Changing a nanobody against a Sphingomonas lysozyme

The binder covers a patch of helices and adjoining loops on a lysozyme from an unclassified Sphingomonas, a surface that mixes charged and polar side chains with a few leucines. All structures here are models, and every effect on binding is calculated rather than measured.

The target sequence: MIDISHYQEQVADWAAVKRAGIVAVVHKATEGGDWTDENYKRRKHEIKEAGLLWGAYHFAGKSADGTLQAQHFLDFAKPEDNDLIAFDCERYGVFKQMEEFCLEIHRQLNRWPVIYGRHRLRLVMKGNGSSPVTKGEAI

The starting nanobody: QVQLVESGGGLVQVGGSLRLSCVVSGSDFSRSSIGWYRQAPGKRREMVADIDRNGDTDYAGSVKGRFTISRDNAKKTSYLQMNNVKPEDTGVYYCRLFNGRFYWGQGTQVTVSS

Predicted starting complex, target first:
């Protein structure tokens, strides 16, 4: 699985990526309350046509609430039933924002996003093990 | 209350054409995006086409060049023109609206016969 954003525009041969053993691509769709990735729609079709699994992720905004960020993500990314959905809190995001995002995705799609944040995810999750999001196995 | 009603489904021969309609009520249609999805028996529901409030379209690779999505804001209606249909186009076609929340229609059956 590889993570792609608009800054990686030089990837042109998805068949070669698949032959290298990659099975899925998780691509940035949105950030914060209003930013969208200009390559998202084109790459979604290219990658799906190559037979790779598709995922979309939202990059946490500095100050936008999680419900509005989820609505922005859904409006643009329009994930399909078998697409991976991820919330990236690697740079920003606090537990409340993450919880709101996950609950809104679940409310609308009956699905839970994967949470990505490396070591910052540990800080975001600290002391929040009793939340319905964490008990509902948000991963 | 938001309601979506699909119509225009039915039996169509391979290579033929069919036009689906989705009439929306109870929503500000002009500010919404609207899409068409389909589900074949035993398969996952998949995106077919989408059109946003600005008229920008997006198509699944399997239908690009054969299907055309459009919208008429005055009639609160989306159309899916299906041309040169193939057996794999058989399934239940659903209209989906997004205006901050997702709303789904009940679906209309399309069956492609040889």
């Amino acid at each position: 699985m590889i993570d792609i954003s608009h800054y990686q525009e030089q990837v042109a041969d998805w068949a070669a990526v698949k032959r290298a053993g990659i099975v899925a691509v998780v691509h940035k769709a949105t950030e914060g309350g209003d930013w969208t990735d200009e390559n998202y729609k084109r790459r979604k079709h290219e990658i799906k046509e190559a037979g790779l699994l598709w995922g979309a992720y939202h990059f946490a905004g500095k100050s936008a609430d999680g419900t509005l960020q989820a609505q922005h993500f859904l409006d643009f990314a329009k994930p399909e039933d078998n697409d991976l959905i991820a919330f990236d809190c690697e740079r920003y995001g606090v537990f409340k924002q993450m919880e709101e995002f996950c609950l809104e995705i679940h409310r609308q799609l009956n699905r839970w996003p994967v949470i990505y944040g490396r070591h910052r995810l540990r800080l975001v999750m600290k002391g929040n093990g009793s939340s319905p999001v964490t008990k509902g196995e948000a991963i | 209350q938001v309601q979506l009603v699909e119509s225009g489904g039915g039996l169509v021969q391979v290579g033929g054409s069919l036009r689906l309609s989705c009439v929306v009520s109870g929503s500000d249609f002009s500010r919404s995006s609207i899409g068409w999805y389909r589900q074949a028996p035993g398969k996952r529901r998949e995106m077919v086409a989408d059109i946003d409030r600005n008229g920008d379209t997006d198509y699944a690779g399997s239908v690009k060049g054969r299907f055309t999505i459009s919208r008429d804001n005055a009639k609160k209606t989306s159309y899916l023109q299906m041309n040169n249909v193939k057996p794999e186009d058989t399934g239940v076609y659903y209209c989906r609206l997004f205006n901050g929340r997702f709303y789904w229609g009940q679906g209309t059956q399309v069956t492609v016969s040889s």

Residues are numbered sequentially along each chain, not by an antibody scheme. Each round changes the parent sequence, meaning the best design so far.

What does valine do in place of the binder's Phe102? This CDR3 ring rests on the target's Leu74, Gln108 and Leu109, while its backbone hydrogen-bonds to Gln108. Computed binding goes down sharply, and no reliable pose remains. Valine may be too small for this spot, though there are no new contacts to confirm that.

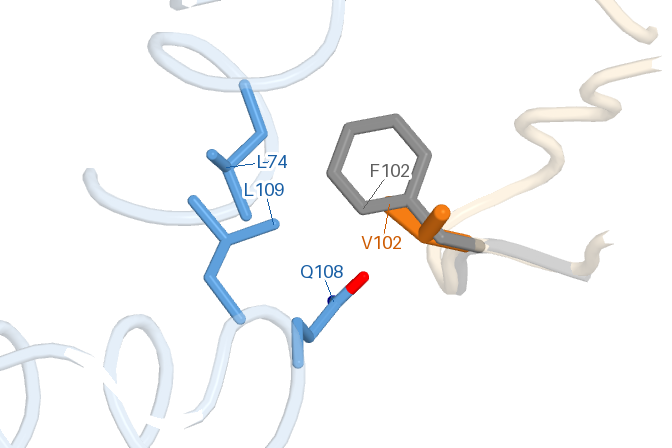
Valine in place of Phe102 near Leu74, Gln108 and Leu109, with the old side chain gray, the new one orange and target residues blue. These views use one predicted model apiece and draw its polar contacts as dashes; the text goes by what most predictions agree on, which may be fewer bonds.

What about tyrosines in place of both Asp50 and Asp58 in CDR2? The first forms a salt bridge with the target's Lys78, and the second hydrogen-bonds to its His45. Computed binding goes far down, leaving the placement uncertain. Two small acids facing basic residues have become bulky neutral rings, and either loss could be responsible.

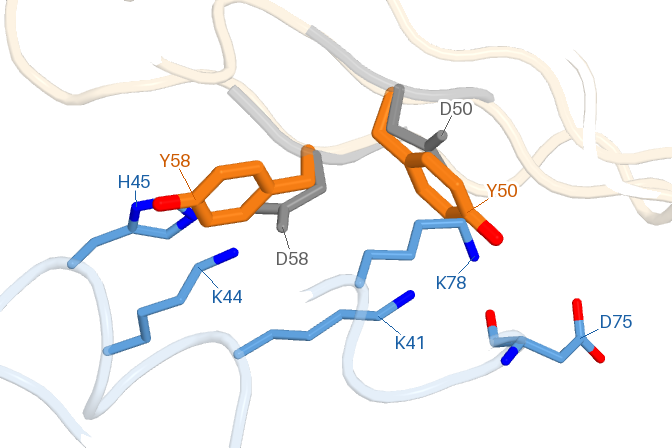
Tyrosines in place of Asp50 and Asp58, overlaid on the parent pose near Lys41, His45 and Lys78.

Suppose glutamate goes in place of Ser33 and lysine in place of Phe98: what follows? Ser33, in CDR1, only grazes the target's Asp75 and Lys78, while Phe98, in CDR3, lies against Gln71, Leu74 and Asp75. Computed binding goes down steeply, with no dependable pose. Lysine probably replaces the ring's packing poorly, but glutamate near Asp75 could also contribute.

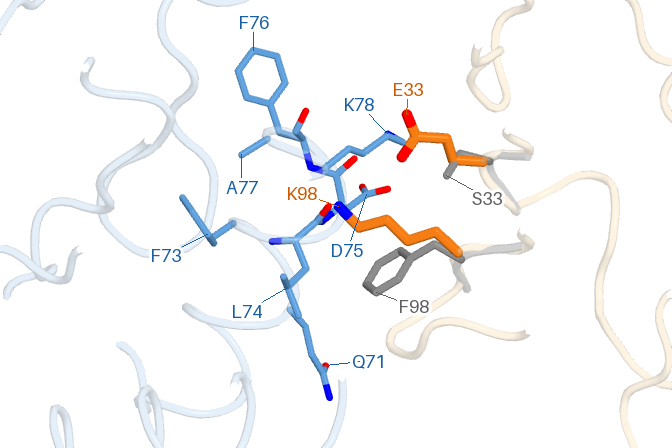
Glutamate in place of Ser33 and lysine in place of Phe98, overlaid on the parent pose near Gln71, Leu74, Asp75 and Lys78.

How does the binder fare with lysine in place of Arg31 and glutamate in place of Tyr59? Arg31, in CDR1, has no lasting target contact, and Tyr59, in CDR2, hydrogen-bonds through its backbone to the target's His45. Computed binding goes up, and this becomes the parent sequence. Lys31 makes no steady contact either, and Glu59 keeps the backbone bond. Elsewhere, the binder's Asp58 now touches the target's Lys41, and its Arg96 nears the like-charged Lys78. These contacts do not clearly explain the gain or assign it to either change.

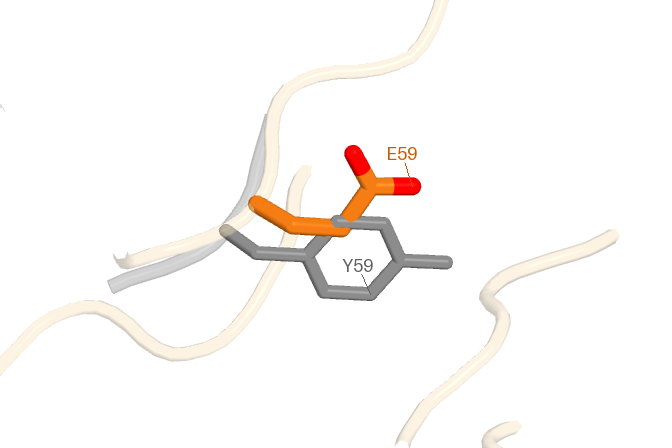
Glutamate in place of Tyr59, with no target residue close enough to draw.

What comes of tyrosines in place of Asp58 and Glu59? Asp58 now meets the target's Lys41, forms a salt bridge with Lys44 and hydrogen-bonds to His45, which Glu59 holds through its backbone. The round sends computed binding far down, and the pose becomes unreliable. Since the starting design tolerates Tyr59, losing the acid at 58 is the likelier cause.

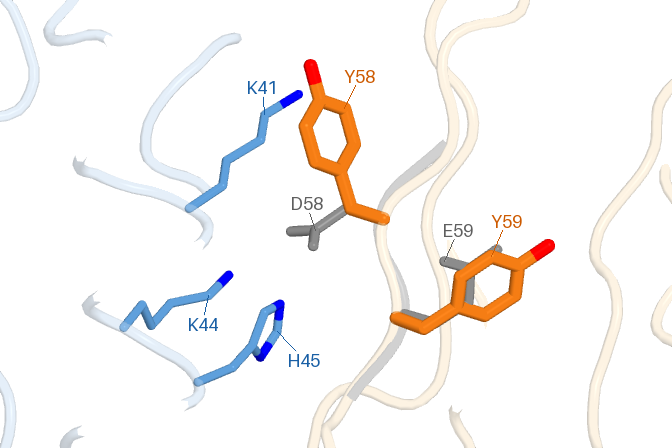
Tyrosines in place of Asp58 and Glu59, overlaid on the parent pose near Lys41, Lys44 and His45.

What happens with aspartate in place of Arg101 and threonine in place of Phe102? Arg101, in CDR3, lies against the target's Gln108 and the like-charged Arg107, while Phe102 still touches Leu74, Gln108 and Leu109. Computed binding goes down heavily, without a trustworthy pose. An acid might suit Arg107, but threonine is small like valine and more polar, which could outweigh any benefit.

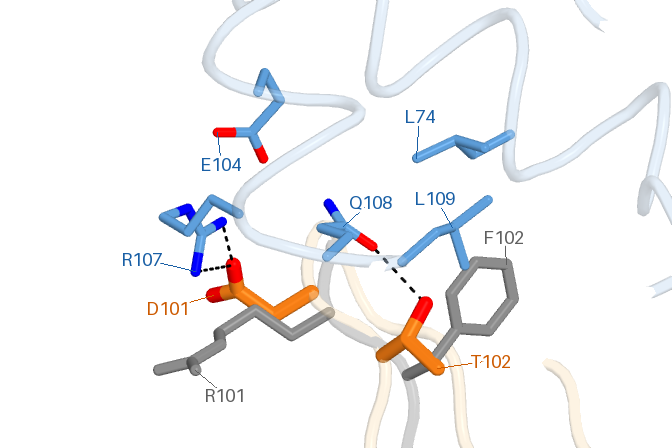
Aspartate in place of Arg101 and threonine in place of Phe102, near Leu74, Arg107, Gln108 and Leu109.

What does phenylalanine in place of Asp50 do alone? The aspartate packs against the target's Lys78 and pairs with its charge. Down goes computed binding, by a wide margin, and no clear pose emerges. A ring cannot form that salt bridge and may crowd the lysine.

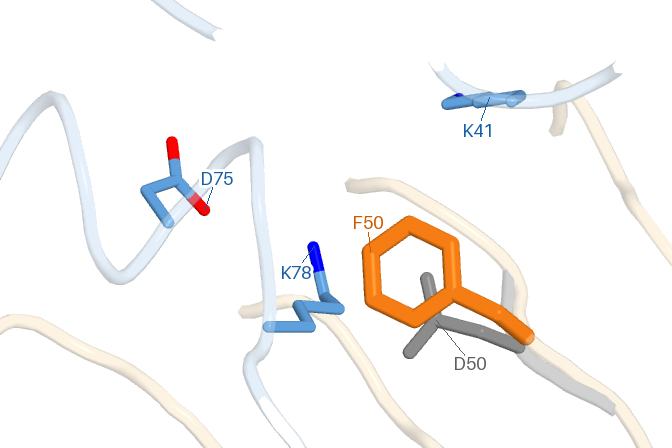
Phenylalanine in place of Asp50, overlaid on the parent pose near Lys41, Asp75 and Lys78.

And tyrosine in place of Arg101? The arginine touches the target's Arg107 and Gln108, bringing two positive charges close. Computed binding again goes down sharply, with no settled placement. Removing the repulsion is evidently not enough, perhaps because a broad, rigid ring fits badly here.

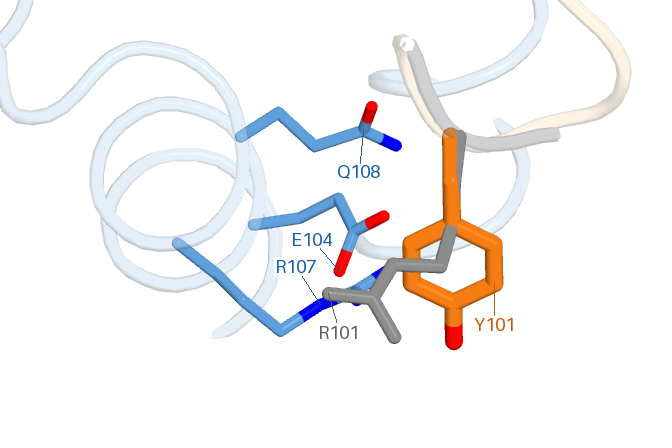
Tyrosine in place of Arg101, overlaid on the parent pose near Glu104, Arg107 and Gln108.

What results from lysine in place of Arg101 with glutamate in place of Phe102? Between them, the old residues cover the target's Leu74, Arg107, Gln108 and Leu109. Computed binding goes a long way down, and the pose is in doubt. Lysine retains the positive charge, so an acid beside two leucines is the more plausible cause, although neither change is isolated.

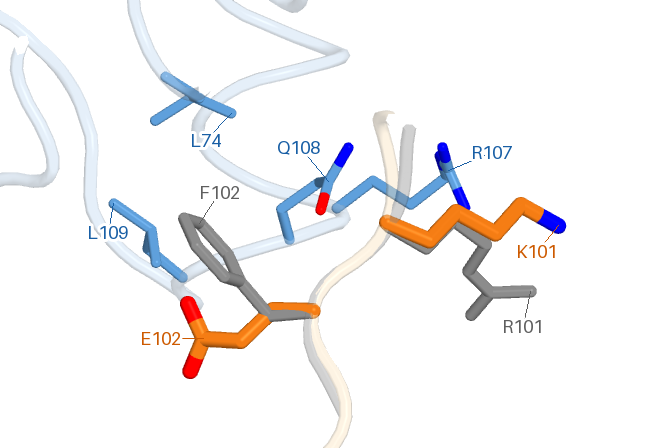
Lysine in place of Arg101 and glutamate in place of Phe102, overlaid on the parent pose near Leu74, Arg107, Gln108 and Leu109.

How about tyrosine in place of Glu59 and arginine in place of Gly100? Both old residues make backbone hydrogen bonds, to the target's His45 and Gln108 respectively. Computed binding holds about level, so the parent sequence stays. Both bonds survive, and Arg100 adds contact with the target's Gln71. Backbone bonds can accommodate different side chains, though opposing effects might also cancel here.

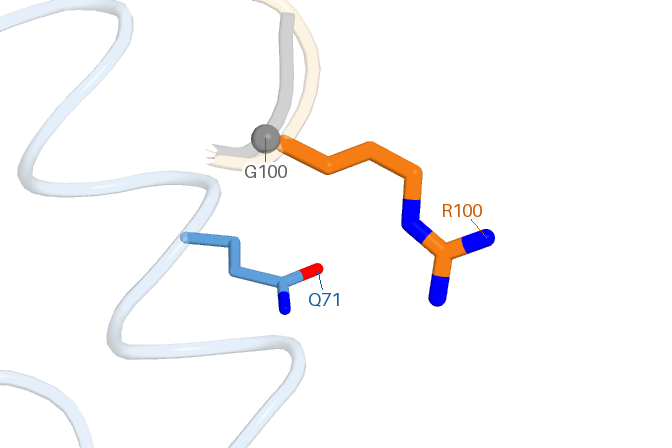
Arginine in place of Gly100, near Gln71.

Where do valine in place of Arg101 and tryptophan in place of Phe102 lead? Arg101 borders the target's Arg107 and Gln108, and Phe102 sits against Gln108 and the two leucines. Computed binding goes down greatly, with no convincing pose. Tryptophan may be too large, or valine may lack a polar group that Arg107 needs.

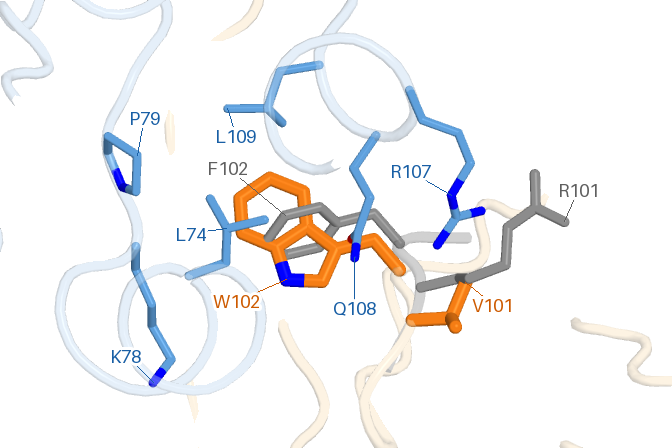
Valine in place of Arg101 and tryptophan in place of Phe102, near Leu74, Arg107, Gln108 and Leu109.

What is the effect of aspartate in place of Arg96? This CDR3 arginine touches the target's Lys78 despite their shared charge. Computed binding goes far down, and the binder has no reliable placement. Charge pairing would suggest the opposite, so the contacts leave this unexplained. The arginine may help shape the binder's own loop.

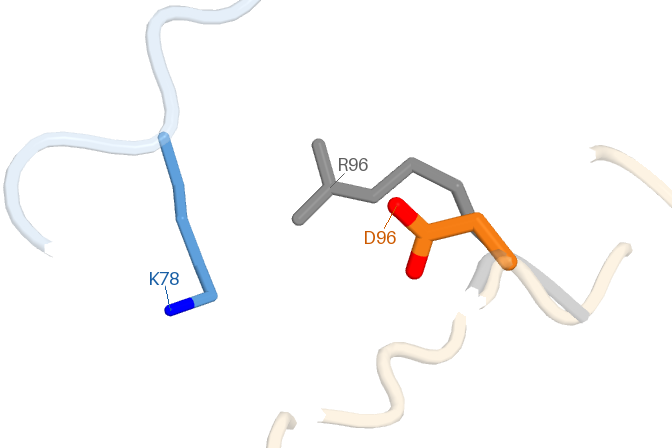
Aspartate in place of Arg96, overlaid on the parent pose near Lys78.

What if asparagine goes in place of Ser33 and serine in place of Asp50? Ser33 brushes the target's Asp75 and Lys78, while Asp50 makes the salt bridge to Lys78. A large step down in computed binding follows, with the pose uncertain. Serine adds no bulk, which points toward the lost charge, though Asn33 may share the blame.

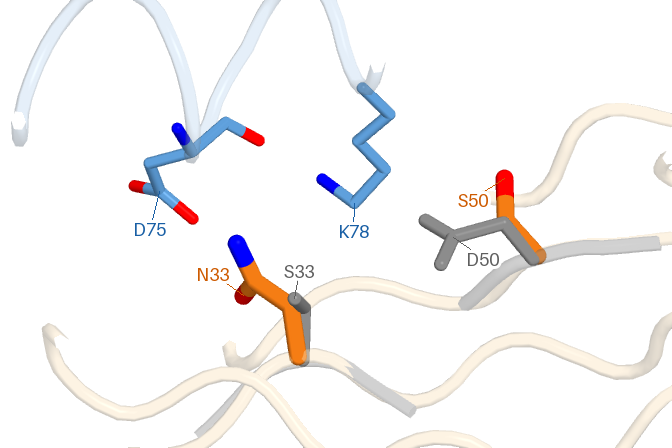
Asparagine in place of Ser33 and serine in place of Asp50, overlaid on the parent pose near Asp75 and Lys78.

What do glutamate in place of Asp52 and threonine in place of Arg101 bring? Asp52, in CDR2, has no steady target contact, and Arg101 lies against the target's Arg107 and Gln108. Computed binding goes up, and both changes enter the parent sequence. Glu52 forms salt bridges with the target's Lys41 and Lys78, although it nears the like-charged Asp75, and the binder's Asp58 loses its bridge to Lys44. Thr101 hydrogen-bonds to Arg107. Glutamate's extra reach and threonine's small, uncharged polar side chain both plausibly help, but their shares cannot be separated.

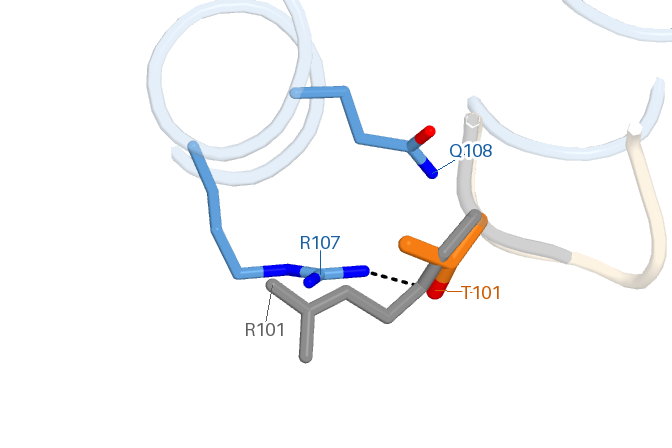
Threonine in place of Arg101, near Arg107 and Gln108.

What does isoleucine do in place of Phe102? The ring touches the target's Leu74, Gln108 and Leu109, with a backbone hydrogen bond to Gln108. Computed binding goes up, and the change is kept. Ile102 retains that bond and packs against Gln108, but loses the leucine contacts, so the contacts do not explain the gain. Isoleucine is just one carbon larger than valine, which was tried in a different parent sequence, so both size and surroundings may matter.

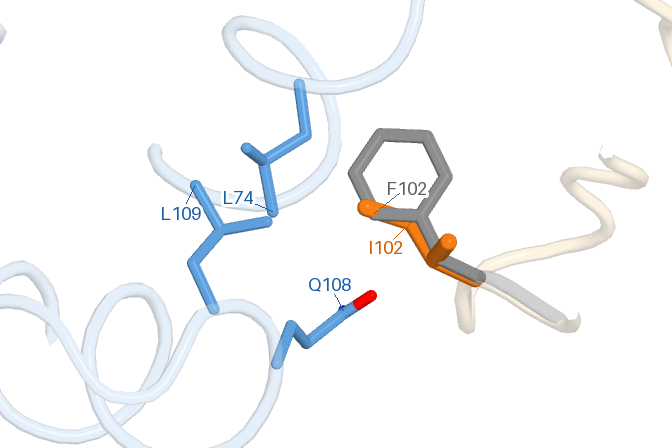
Isoleucine in place of Phe102, near Leu74, Gln108 and Leu109.

This design is the best overall, with a confidently modelled interface and computed binding far above the start. It carries Lys31, Glu52, Glu59, Thr101 and Ile102.

Its sequence: QVQLVESGGGLVQVGGSLRLSCVVSGSDFSKSSIGWYRQAPGKRREMVADIERNGDTDEAGSVKGRFTISRDNAKKTSYLQMNNVKPEDTGVYYCRLFNGTIYWGQGTQVTVSS

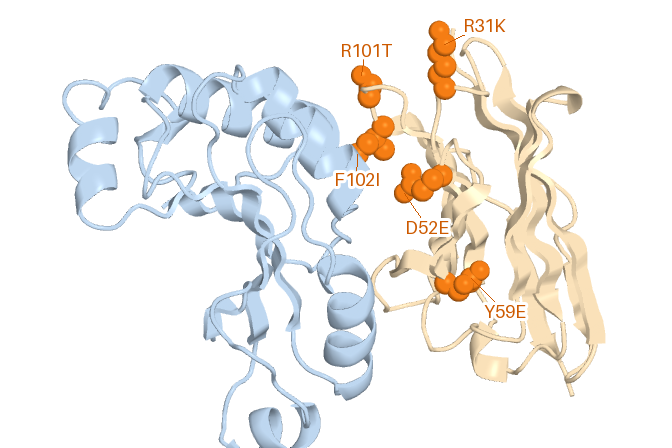
The final complex, with the target pale blue, the binder pale orange and the changed side chains as orange spheres.

The predictions favor acids in CDR2: Asp50 facing the target's Lys78, Glu52 reaching Lys41 and Lys78, and Asp58 at His45. In CDR3 they favor keeping Arg96 and the Phe98 ring over the target's Leu74, with a small polar residue at 101 beside Arg107 and a medium-sized hydrophobic one at 102 against Gln108. Positions 59 and 100 bond through their backbones and appear more permissive.

The binder's Arg45 and Arg53 also form salt bridges with the target's Asp81 and Asp75, and its Arg44, Met47 and Ser62 meet Asn82, Glu80 and Glu49, but none of these positions is varied. The predictions argue against losing the acid at 50, acid at 96, tyrosine at 101 and valine at 102. From paired changes only, they also disfavor tyrosine at 58, lysine at 98, and polar or very large side chains at 102.